Antibody Fv design against a Salmonella fimbrial protein

Target, a Salmonella fimbrial protein or possibly one domain of it: MGGRMRIKTRMGQILIGVLMVTPAFADEPVNGGTVNFTGTVINAPCILAEDSVDMNVPLGQTTVDYLNKNTNSTPVDINIHLTNCALSGAGTDGADITKAHFRFDSSAVQDNDNSVLANTVADGAQGVGVEILTSSGEIITMGSNSTPDVPLQVTSTEQTLTFQGRMVNIATINSGAPDITPGQVATNATYVITYL

Starting Fv: VH: EVQLVESGGGLVQPGGSLRLSCEASEITLSSQFMNWVRQAPGKGLEWVSIIKQAGYTDYADSVKGRFTISRDNSKNTMYLQMNSLRAEDTAVYYCARLDHRNVLDFWGQGTLVTVSS VL: QSVLTQPPSVSAAPGQKVTISCSGSSSLSGITLYSWYQQLPGTAPKLLIYDNSKRPSGIPDRFSGSKSGTSATLGITGLQTGDEADYYCGTGGGEDSYKVFGGGTKLTVL

In silico complex, binder last:
């Protein structure tokens, strides 16, 4: 201890007793790690919930017999979840944003009207395709801006926008159609949202 | 261009029989959902029968047991066998395709069936 | 029996707009996709409108369709003498929808 220790240690019984600090050995770090934080800030009136960014929508099962009797399978909901919405006063000239406009696209379309998605599974089911519908059951055209606008809840920070998907019997498309065979069905589409 | 051509209509007595044909071009009927729709003189459209895939068929109640829809894939032709004909079966008979939008998108020109003594 | 009700006739002058209504019964309440068929004199019916408002290829845009509840409306603007026909509503999108037609509306162009 530099010059300060020397001076008082003789009288320094005092020094010794006073300087006895008992450090707890449990204060020593034994393990450590790093926590990394990442994220993004976007300029949008709503955020897509994580389950809506890259969705998997199970269409379920249908039978060959059912599709031989029907144009399409029972529709399954496609629920697109919006979060952190700030719609009040967020529009042009301070108006509320009240509508979402969806545009769907796919490279898997197989009909002349761009409304039927091809089954992309090699050696999968034959004679079936997939359609995307509005909540009212109207068929959506891929690559078109004519899809009806979806109303938004202006005061809600969270909302669910519902579309539907179904398998379709492609015998009713204006082309030669194979017989329906059992197998897997998988296809895909992308979507973009414009807020109005 | 898809075309549907009906034939086989004519005059027949009550209790008699006729077989109507619907021949298709530019479309293969074997997998199509094909319909017969009739229109009595001066009246509206009345659905009669449908043939679907795998031989599944359906009929309006007014014709069940008397009419039989069938298809010959080798001739690309649909048929309606009409037995035990009645005066109220008098109509123009159209064939029509049901498409994936669940609407009748192509129609033939029709063939007249007259059931009269 | 028809569950779709149409007026038996409508008329308008050339160049005018006309509307034809189609009312569903309570048995159709819930889900209806309306279709419209045009039948020119002496000819077969032809699909004019599907999915309430969509036109098949080749149908001019002066023909329009809309839906409100269980009712549908066919609109024809710029009316031409060649539009004189019978118009039938139907349904689509549902099981057995193809079995149902309205009673028809005769359009006269004066």
């Amino acid at each position: 201890m530099g010059g300060r220790m020397r001076i008082k240690t003789r009288m320094g019984q005092i020094l010794i007793g006073v300087l006895m600090v008992t450090p707890a050995f449990a204060d020593e770090p034994v393990n450590g790690g790093t926590v990394n934080f990442t994220g993004t800030v976007i300029n949008a009136p709503c955020i897509l919930a994580e389950d809506s960014v890259d969705m998997n929508v199970p269409l379920g099962q249908t039978t060959v017999d059912y599709l031989n009797k029907n144009t399409n399978s029972t529709p399954v909901d496609i629920n697109i979840h919006l979060t952190n919405c700030a719609l009040s006063g967020a529009g042009t000239d301070g108006a509320d944003i009240t509508k979402a406009h969806f545009r769907f696209d796919s490279s898997a379309v197989q009909d002349n009207d761009n409304s039927v998605l091809a089954n992309t599974v090699a050696d999968g089911a034959q004679g079936v395709g997939v359609e995307i519908l509005t909540s009212s059951g109207e068929i959506i055209t891929m690559g078109s801006n004519s899809t009806p606008d979806v109303p938004l809840q202006v005061t809600s920070t969270e909302q669910t926008l519902t579309f539907q998907g179904r398998m379709v019997n492609i015998a009713t498309i204006n082309s030669g159609a194979p017989d329906i065979t059992p197998g897997q069905v998988a296809t895909n589409a992308t979507y973009v949202i414009t807020y109005l | 261009e898809v075309q549907l051509v009906e034939s086989g209509g004519g005059l027949v007595q009550p209790g008699g029989s006729l077989r109507l044909s619907c021949e298709a071009s530019e479309i293969t009927l074997s997998s199509q959902f094909m319909n017969w729709v009739r229109q009595a003189p001066g009246k509206g459209l009345e659905w009669v029968s449908i043939i679907k895939q795998a031989g599944y068929t359906d009929y309006a109640d007014s014709v069940k047991g008397r009419f039989t829809i069938s298809r010959d894939n080798s001739k690309n032709t649909m048929y309606l066998q009409m037995n035990s004909l009645r005066a109220e079966d008098t109509a123009v008979y159209y064939c029509a395709r049901l498409d994936h939008r669940n609407v009748l998108d192509f129609w033939g020109q029709g063939t007249l069936v007259t059931v009269s003594s | 029996q028809s569950v779709l009700t149409q007026p038996p006739s409508v008329s308008a002058a050339p160049g005018q707009k006309v509307t034809i209504s189609c009312s569903g019964s309570s048995s159709l309440s819930g889900i209806t996709l309306y279709s419209w068929y045009q039948q020119l004199p002496g000819t077969a019916p032809k699909l004019l409108i599907y999915d309430n408002s969509k036109r098949p290829s080749g149908i001019p845009d002066r023909f329009s369709g809309s839906k409100s509840g269980t009712s549908a409306t066919l609109g024809i603007t710029g009316l031409q003498t060649g539009d004189e026909a019978d118009y039938y509503c139907g349904t689509g999108g549902g099981e057995d929808s193809y079995k149902v037609f309205g009673g028809g509306t005769k359009l006269t162009v004066l």

The site spanned the target's helical stretches at Asp65–Asn70 and Ala171–Ile173, strand residues Arg166 and Asn169, and loops including Ser135–Ile139 and Asn174–Asp179. Binder residues are marked heavy or light, all others belong to the target, and numbering is sequential along each chain. Every structure and binding outcome here was computed rather than measured.

Round 1. The call for heavy Ile27→Ala, heavy Asp99→Met and light Glu95→Arg: predicted binding was far below that of the starting design, which remained the current lead. The original side chains had only grazed the target, heavy Ile27 at Asn174, heavy Asp99 at Thr71 and Thr172, and light Glu95 at Asn70. The variant could not be placed reliably, and such faint contacts did not explain why.

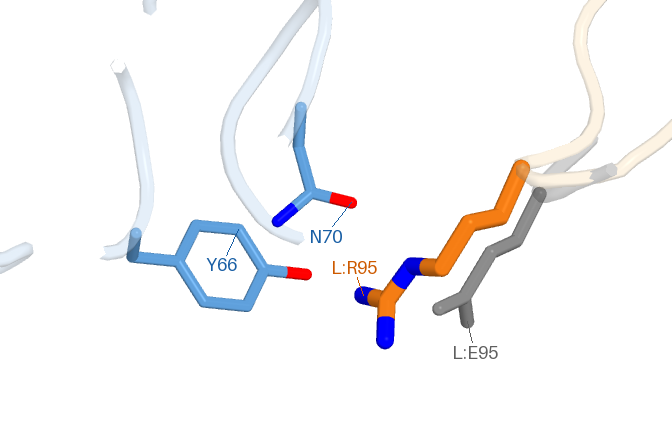
Light Glu95→Arg laid onto the earlier pose near Tyr66 and Asn70, with the old side chain gray, the new one orange and target residues blue. These views use one predicted model apiece and draw its polar contacts as dashes; some don't hold up in repeat predictions, and the text doesn't count them.

Round 2. Heavy Ser31→Leu, light Leu33→Ile and light Asn52→Gly on the binder: modeled binding fell against the current lead. Heavy Leu31 kept the contact with Ala171 and added Pro178 and Asp179, while light Ile33 still lay against Gly137 and Glu138. Light Gly52, having no side chain, gave up the hydrogen bond to Glu138, one possible cost among the three replacements.

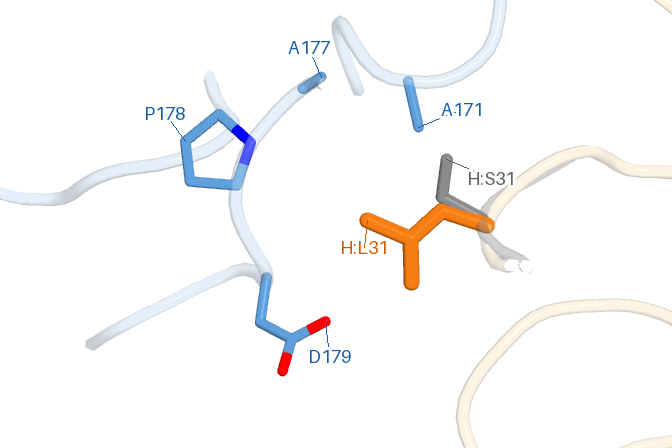
Heavy Ser31→Leu beside Ala171, Ala177, Pro178 and Asp179.

Round 3. Modeled next were heavy Ser31→Leu, heavy Gln32→Met and heavy His100→Lys, which appeared to impair binding severely. No dependable pose emerged. Heavy Ser31 had rested on Ala171, and heavy Gln32 had hydrogen-bonded to that residue's backbone, a role methionine's side chain cannot fill. Heavy His100 had bonded through its backbone to Thr172 and leaned on Val116 and Ile173, greasy neighbors that may have suited a charged lysine poorly.

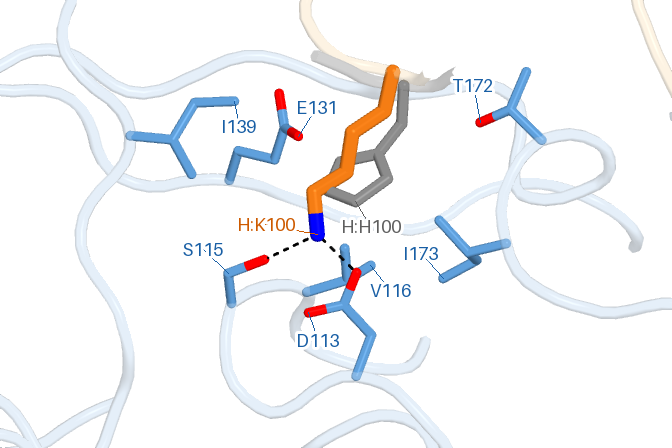
Heavy His100→Lys among target residues including Val116, Thr172 and Ile173.

Round 4. The call for heavy Ser31→Asn and heavy Asp99→Met: predicted binding was up, and both entered the current lead. In CDR-H1, heavy Asn31 stayed on Ala171, and its longer polar side chain reached the backbone of Ala177 for a new hydrogen bond. Heavy Met99 only brushed Thr172, but removed a charge from the edge of the interface. Heavy Arg101 also gained a salt bridge to Glu131 and a bond to the Gly137 backbone. Either replacement could have driven the gain.

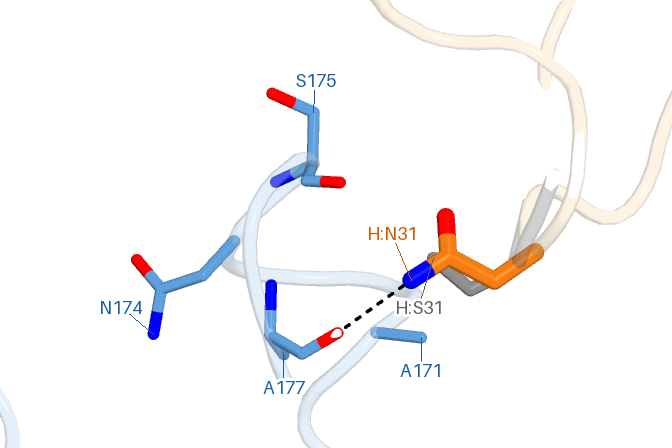
Heavy Ser31→Asn with Ala171, Asn174, Ser175 and Ala177.

Round 5. Light Leu33→Ile and light Asn52→Gln on the binder: computed binding dropped below the current lead. Light Ile33 covered Gly137 and Glu138 as leucine had, but light Gln52 lost the hydrogen bond to Glu138, perhaps because its amide sat one carbon farther out. As in round 2, the isoleucine and the loss of the asparagine came together, so their effects could not be separated.

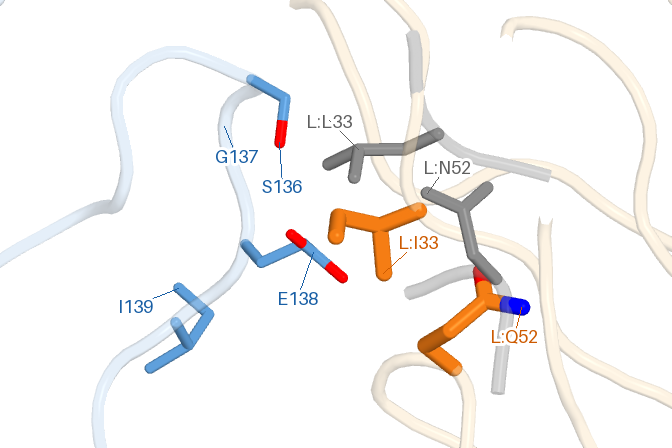
Light Leu33→Ile and light Asn52→Gln along Ser136–Ile139.

Round 6. The model here carried heavy Arg101→Asn, which appeared to leave binding about the same, so it was not adopted. Both side chains, in CDR-H3, bonded to the Gly137 backbone and lay against Ile139. Arginine had formed a salt bridge with Glu131 but sat near the like charge of Arg166. Asparagine gave up the bridge and hydrogen-bonded to Arg166, apparently an even trade.

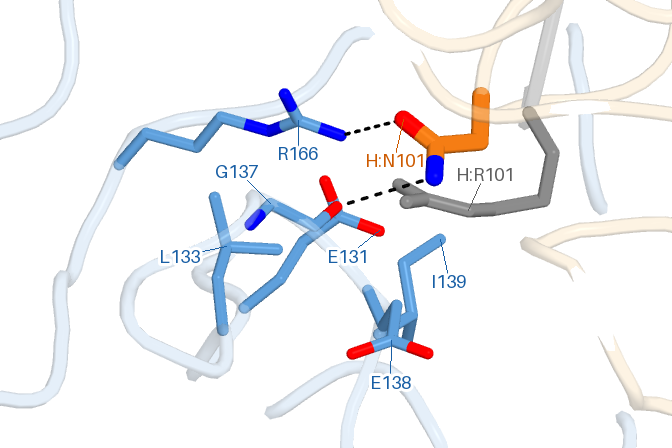
Heavy Arg101→Asn amid Glu131, Gly137, Ile139 and Arg166.

Round 7. The call for heavy Gln53→Thr, heavy Arg101→Asn and light Glu95→Arg: predicted binding was sharply down. The complex had no trustworthy pose. In the current lead, heavy Gln53 had bonded to Asn68 and Asn169, while light Glu95 had bonded to Tyr66 and touched Asn70. Since heavy Asn101 alone had been neutral, suspicion fell on the other two, especially the charge reversal shared with round 1.

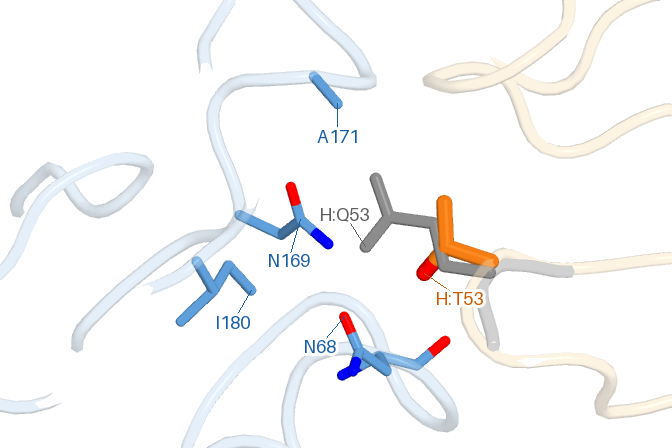
Heavy Gln53→Thr laid onto the earlier pose near Asn68, Asn169 and Ala171.

Round 8. Heavy Ile27→Ala, heavy Gln53→Thr and heavy Arg101→Asn on the binder: modeled binding rose, and all three joined the current lead. In CDR-H2, heavy Thr53 bonded to Asn68, its backbone and Asn169, suggesting that a compact hydroxyl side chain fitted well between the two amides. Heavy Asn101 again bonded to Arg166, while heavy Ala27 let go of Ser175. The gain came despite lost bonds from heavy Gln32 to Ala171 and light Asn52 to Glu138, and could not be assigned to one replacement.

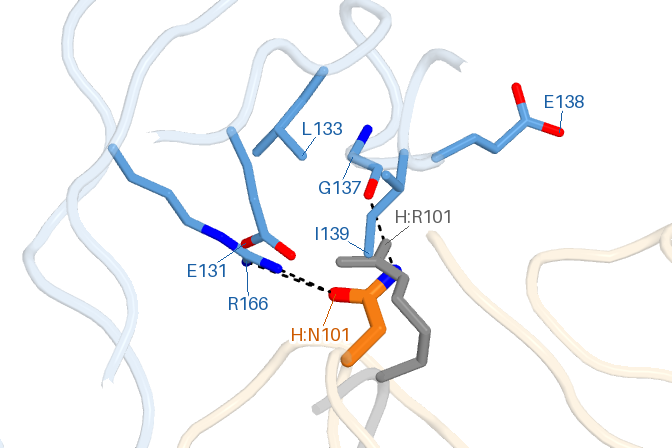
Heavy Arg101→Asn with Glu131, Gly137–Ile139 and Arg166.

Round 9. Heavy Ala27→Ile and heavy Asn101→His were modeled together and appeared to weaken binding greatly. Heavy Ile27 regained Ser175. Heavy His101 kept Ile139 but lost the hydrogen bonds to both Gly137 and Arg166, and heavy Tyr56 lost its bond to Asp65. Because earlier leads had carried the isoleucine, the likelier cause was a rigid ring unable to reproduce asparagine's bonding geometry.

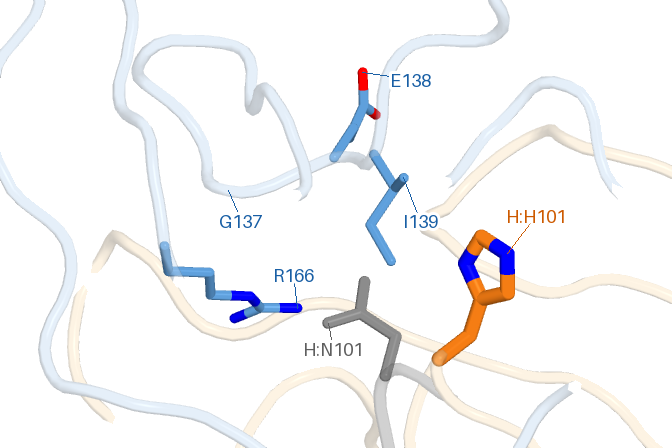
Heavy Asn101→His beside Gly137, Glu138, Ile139 and Arg166.

Round 10. The call for heavy Ala27→Leu, heavy Asn31→His and light Gly93→Ala: predicted binding was far lower. Heavy Leu27 skimmed Ser175, and heavy His31 kept the Ala177 backbone bond while adding one to Asp179. Light Ala93 lost only glycine's faint contacts with Asn72 and Arg166. These contacts did not account for the fall, though CDR-L3 may have needed glycine's backbone freedom.

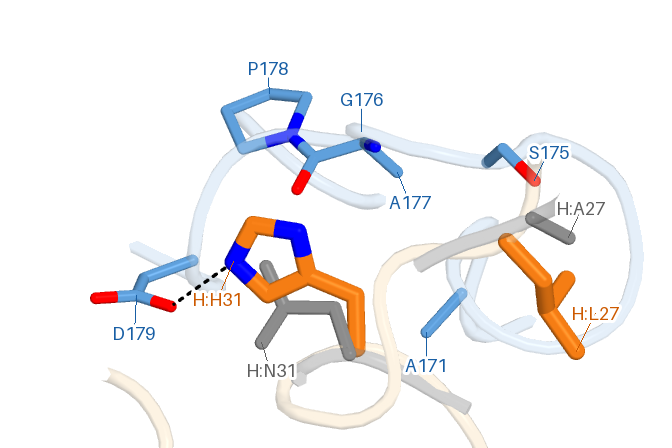
Heavy Asn31→His and heavy Ala27→Leu near Ala171 and Ser175–Asp179.

Round 11. Heavy Phe33→Trp and heavy Thr53→Asn on the binder: computed binding declined against the current lead. The larger ring of heavy Trp33 added Lys69 and Asn70 to phenylalanine's contacts with Thr71 and Thr172. Heavy Asn53 kept the bond to Asn169 but merely rested against Asn68. The lost hydrogen bonds may have outweighed the extra surface, or the tryptophan may have crowded the site.

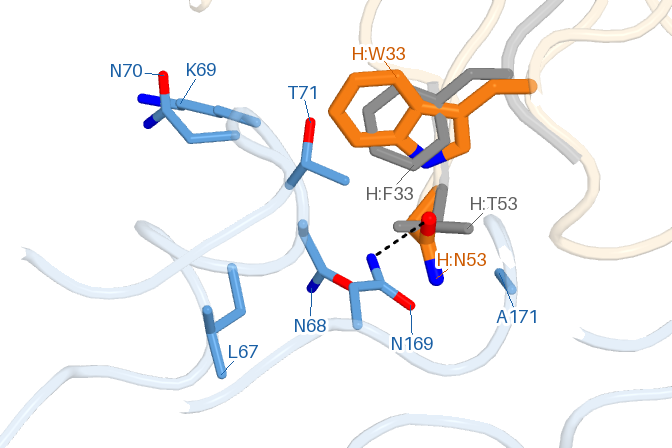
Heavy Phe33→Trp and heavy Thr53→Asn facing Leu67–Thr71, Asn169 and Ala171.

Round 12. This model carried heavy Tyr56→Asp and light Ser53→Arg, which appeared to damage binding badly. Its placement on the target was unreliable. Heavy Tyr56 had hydrogen-bonded to Asp65 and lain across Asp65, Asn68 and Lys69, whereas light Ser53 had hardly met Glu138. Aspartate removed the ring and would have put a negative charge near Asp65, making it the more plausible cause.

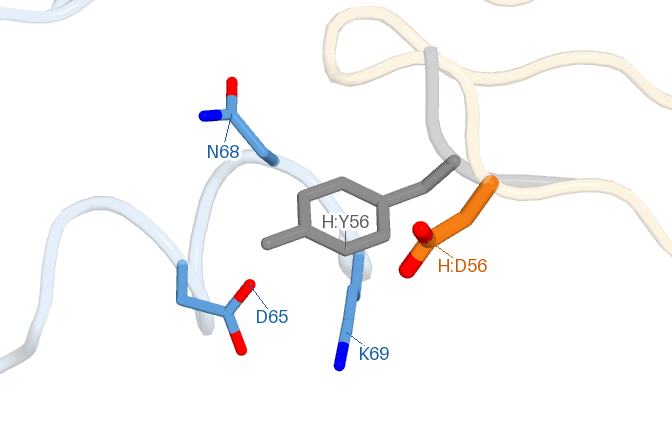
Heavy Tyr56→Asp next to Asp65, Asn68 and Lys69.

Round 13. The call for heavy Asn31→Leu and light Gly93→Pro: predicted binding was down steeply. No credible pose remained to inspect. Leucine's side chain could not replace heavy Asn31's hydrogen bond to the Ala177 backbone, and proline would have stiffened CDR-L3 where light Gly93 had passed close to Asn72 and Arg166. Either or both could have been responsible.

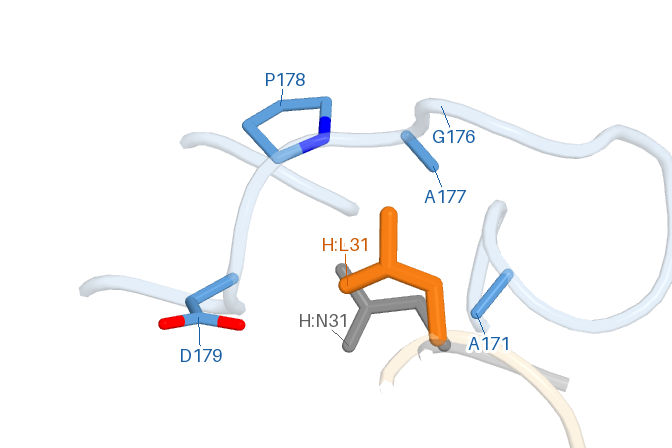
Heavy Asn31→Leu near Ala171 and Gly176–Asp179.

Round 14. Light Leu33→Val on the binder: modeled binding improved, and the variant became the current lead. In CDR-L1, leucine had spanned Ser136, Gly137 and Glu138, while valine touched only Gly137. Yet light Ile31 now reached Gly137, light Asn52 recovered its bond to Glu138, and heavy Met99 settled on Thr172. The shorter side chain probably let its neighbors sit closer, something the bulkier isoleucine of rounds 2 and 5 may not have allowed.

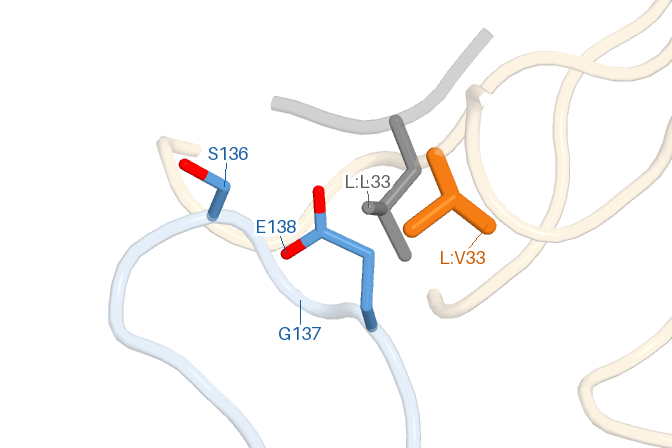
Light Leu33→Val against Ser136, Gly137 and Glu138.

Round 15. Light Glu95→Arg was modeled alone and appeared to impair binding severely. Glutamate had rested against Asn70, and with arginine no convincing pose was found. The replacement was thus damaging by itself and could have explained rounds 1 and 7. A long, positive side chain may have fitted poorly so near Lys69 and Arg166, although the one modest contact did not establish a mechanism.

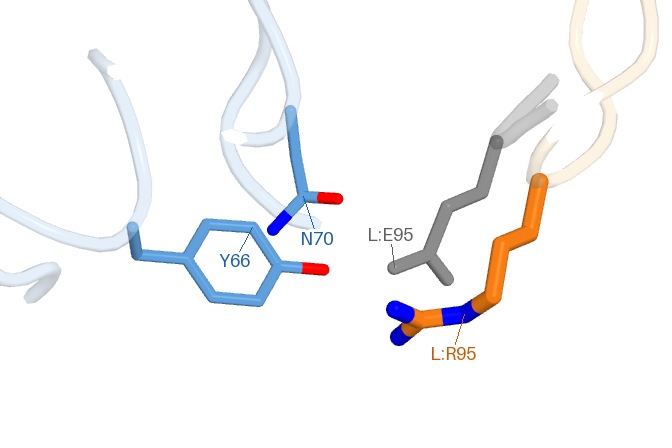
Light Glu95→Arg laid onto the earlier pose beside Tyr66 and Asn70.

Round 16. The call for heavy Tyr56→Asn, heavy Leu98→Asn and light Lys54→Arg: predicted binding was far down. The variant could not be positioned with any certainty. Heavy Leu98 had only grazed Thr71 and Thr172, and light Lys54 had donated a hydrogen bond to the Ile139 backbone, as arginine could in principle. Losing heavy Tyr56's ring and its bond to Asp65 echoed round 12, though neither round isolated that change.

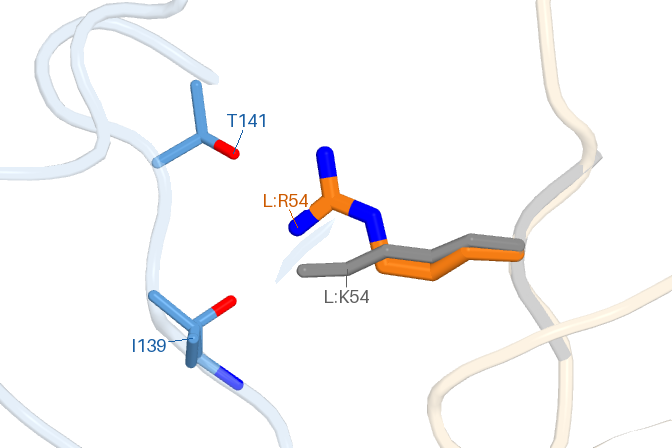
Light Lys54→Arg laid onto the earlier pose near Ile139 and Thr141.

The best design was that of round 14, with a confidently modeled interface and predicted binding far better than the start. It carried heavy Ile27→Ala, Ser31→Asn, Gln53→Thr, Asp99→Met and Arg101→Asn, plus light Leu33→Val.

Final Fv: VH: EVQLVESGGGLVQPGGSLRLSCEASEATLSNQFMNWVRQAPGKGLEWVSIIKTAGYTDYADSVKGRFTISRDNSKNTMYLQMNSLRAEDTAVYYCARLMHNNVLDFWGQGTLVTVSS VL: QSVLTQPPSVSAAPGQKVTISCSGSSSLSGITVYSWYQQLPGTAPKLLIYDNSKRPSGIPDRFSGSKSGTSATLGITGLQTGDEADYYCGTGGGEDSYKVFGGGTKLTVL

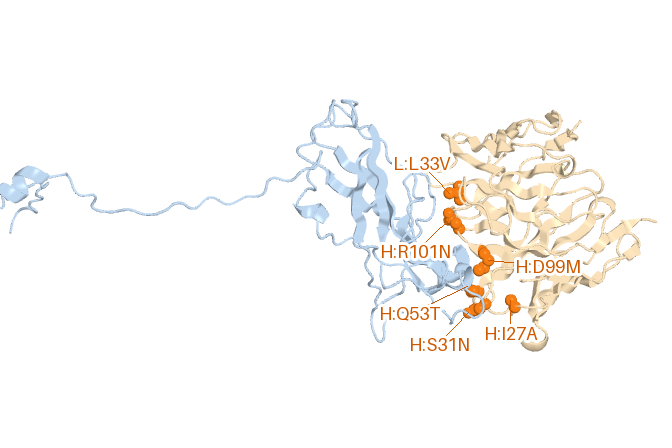
The whole final complex, with the target pale blue, the binder pale orange and side chains that differ from the start as orange spheres.

Overall, the predictions favored compact polar side chains facing the target's amides and exposed backbone: heavy Asn31 at Ala177 and Asp179, heavy Thr53 at Asn68 and Asn169, and heavy Asn101 at Gly137 and Arg166, where arginine had done about as well. Light Asn52 and light Lys54 held Glu138 and the Ile139 backbone, while heavy His100 and heavy Asn102 bonded to Thr172 and Thr71. Favored packing came from aromatic rings at heavy Tyr56, over Asp65–Lys69, and heavy Phe33, over Thr71 and Thr172, along with nonpolar heavy Met99 on Thr172 and Ile173 and a small light Val33 against Gly137.

The clearest thing to avoid was arginine in place of light Glu95. On evidence from combined replacements, the predictions also disfavored removing heavy Tyr56, light Gly93 or light Asn52, and placing leucine at heavy 31 or histidine at heavy 101. Well-placed hydrogen bonds and a close fit appeared to serve this target better than added bulk.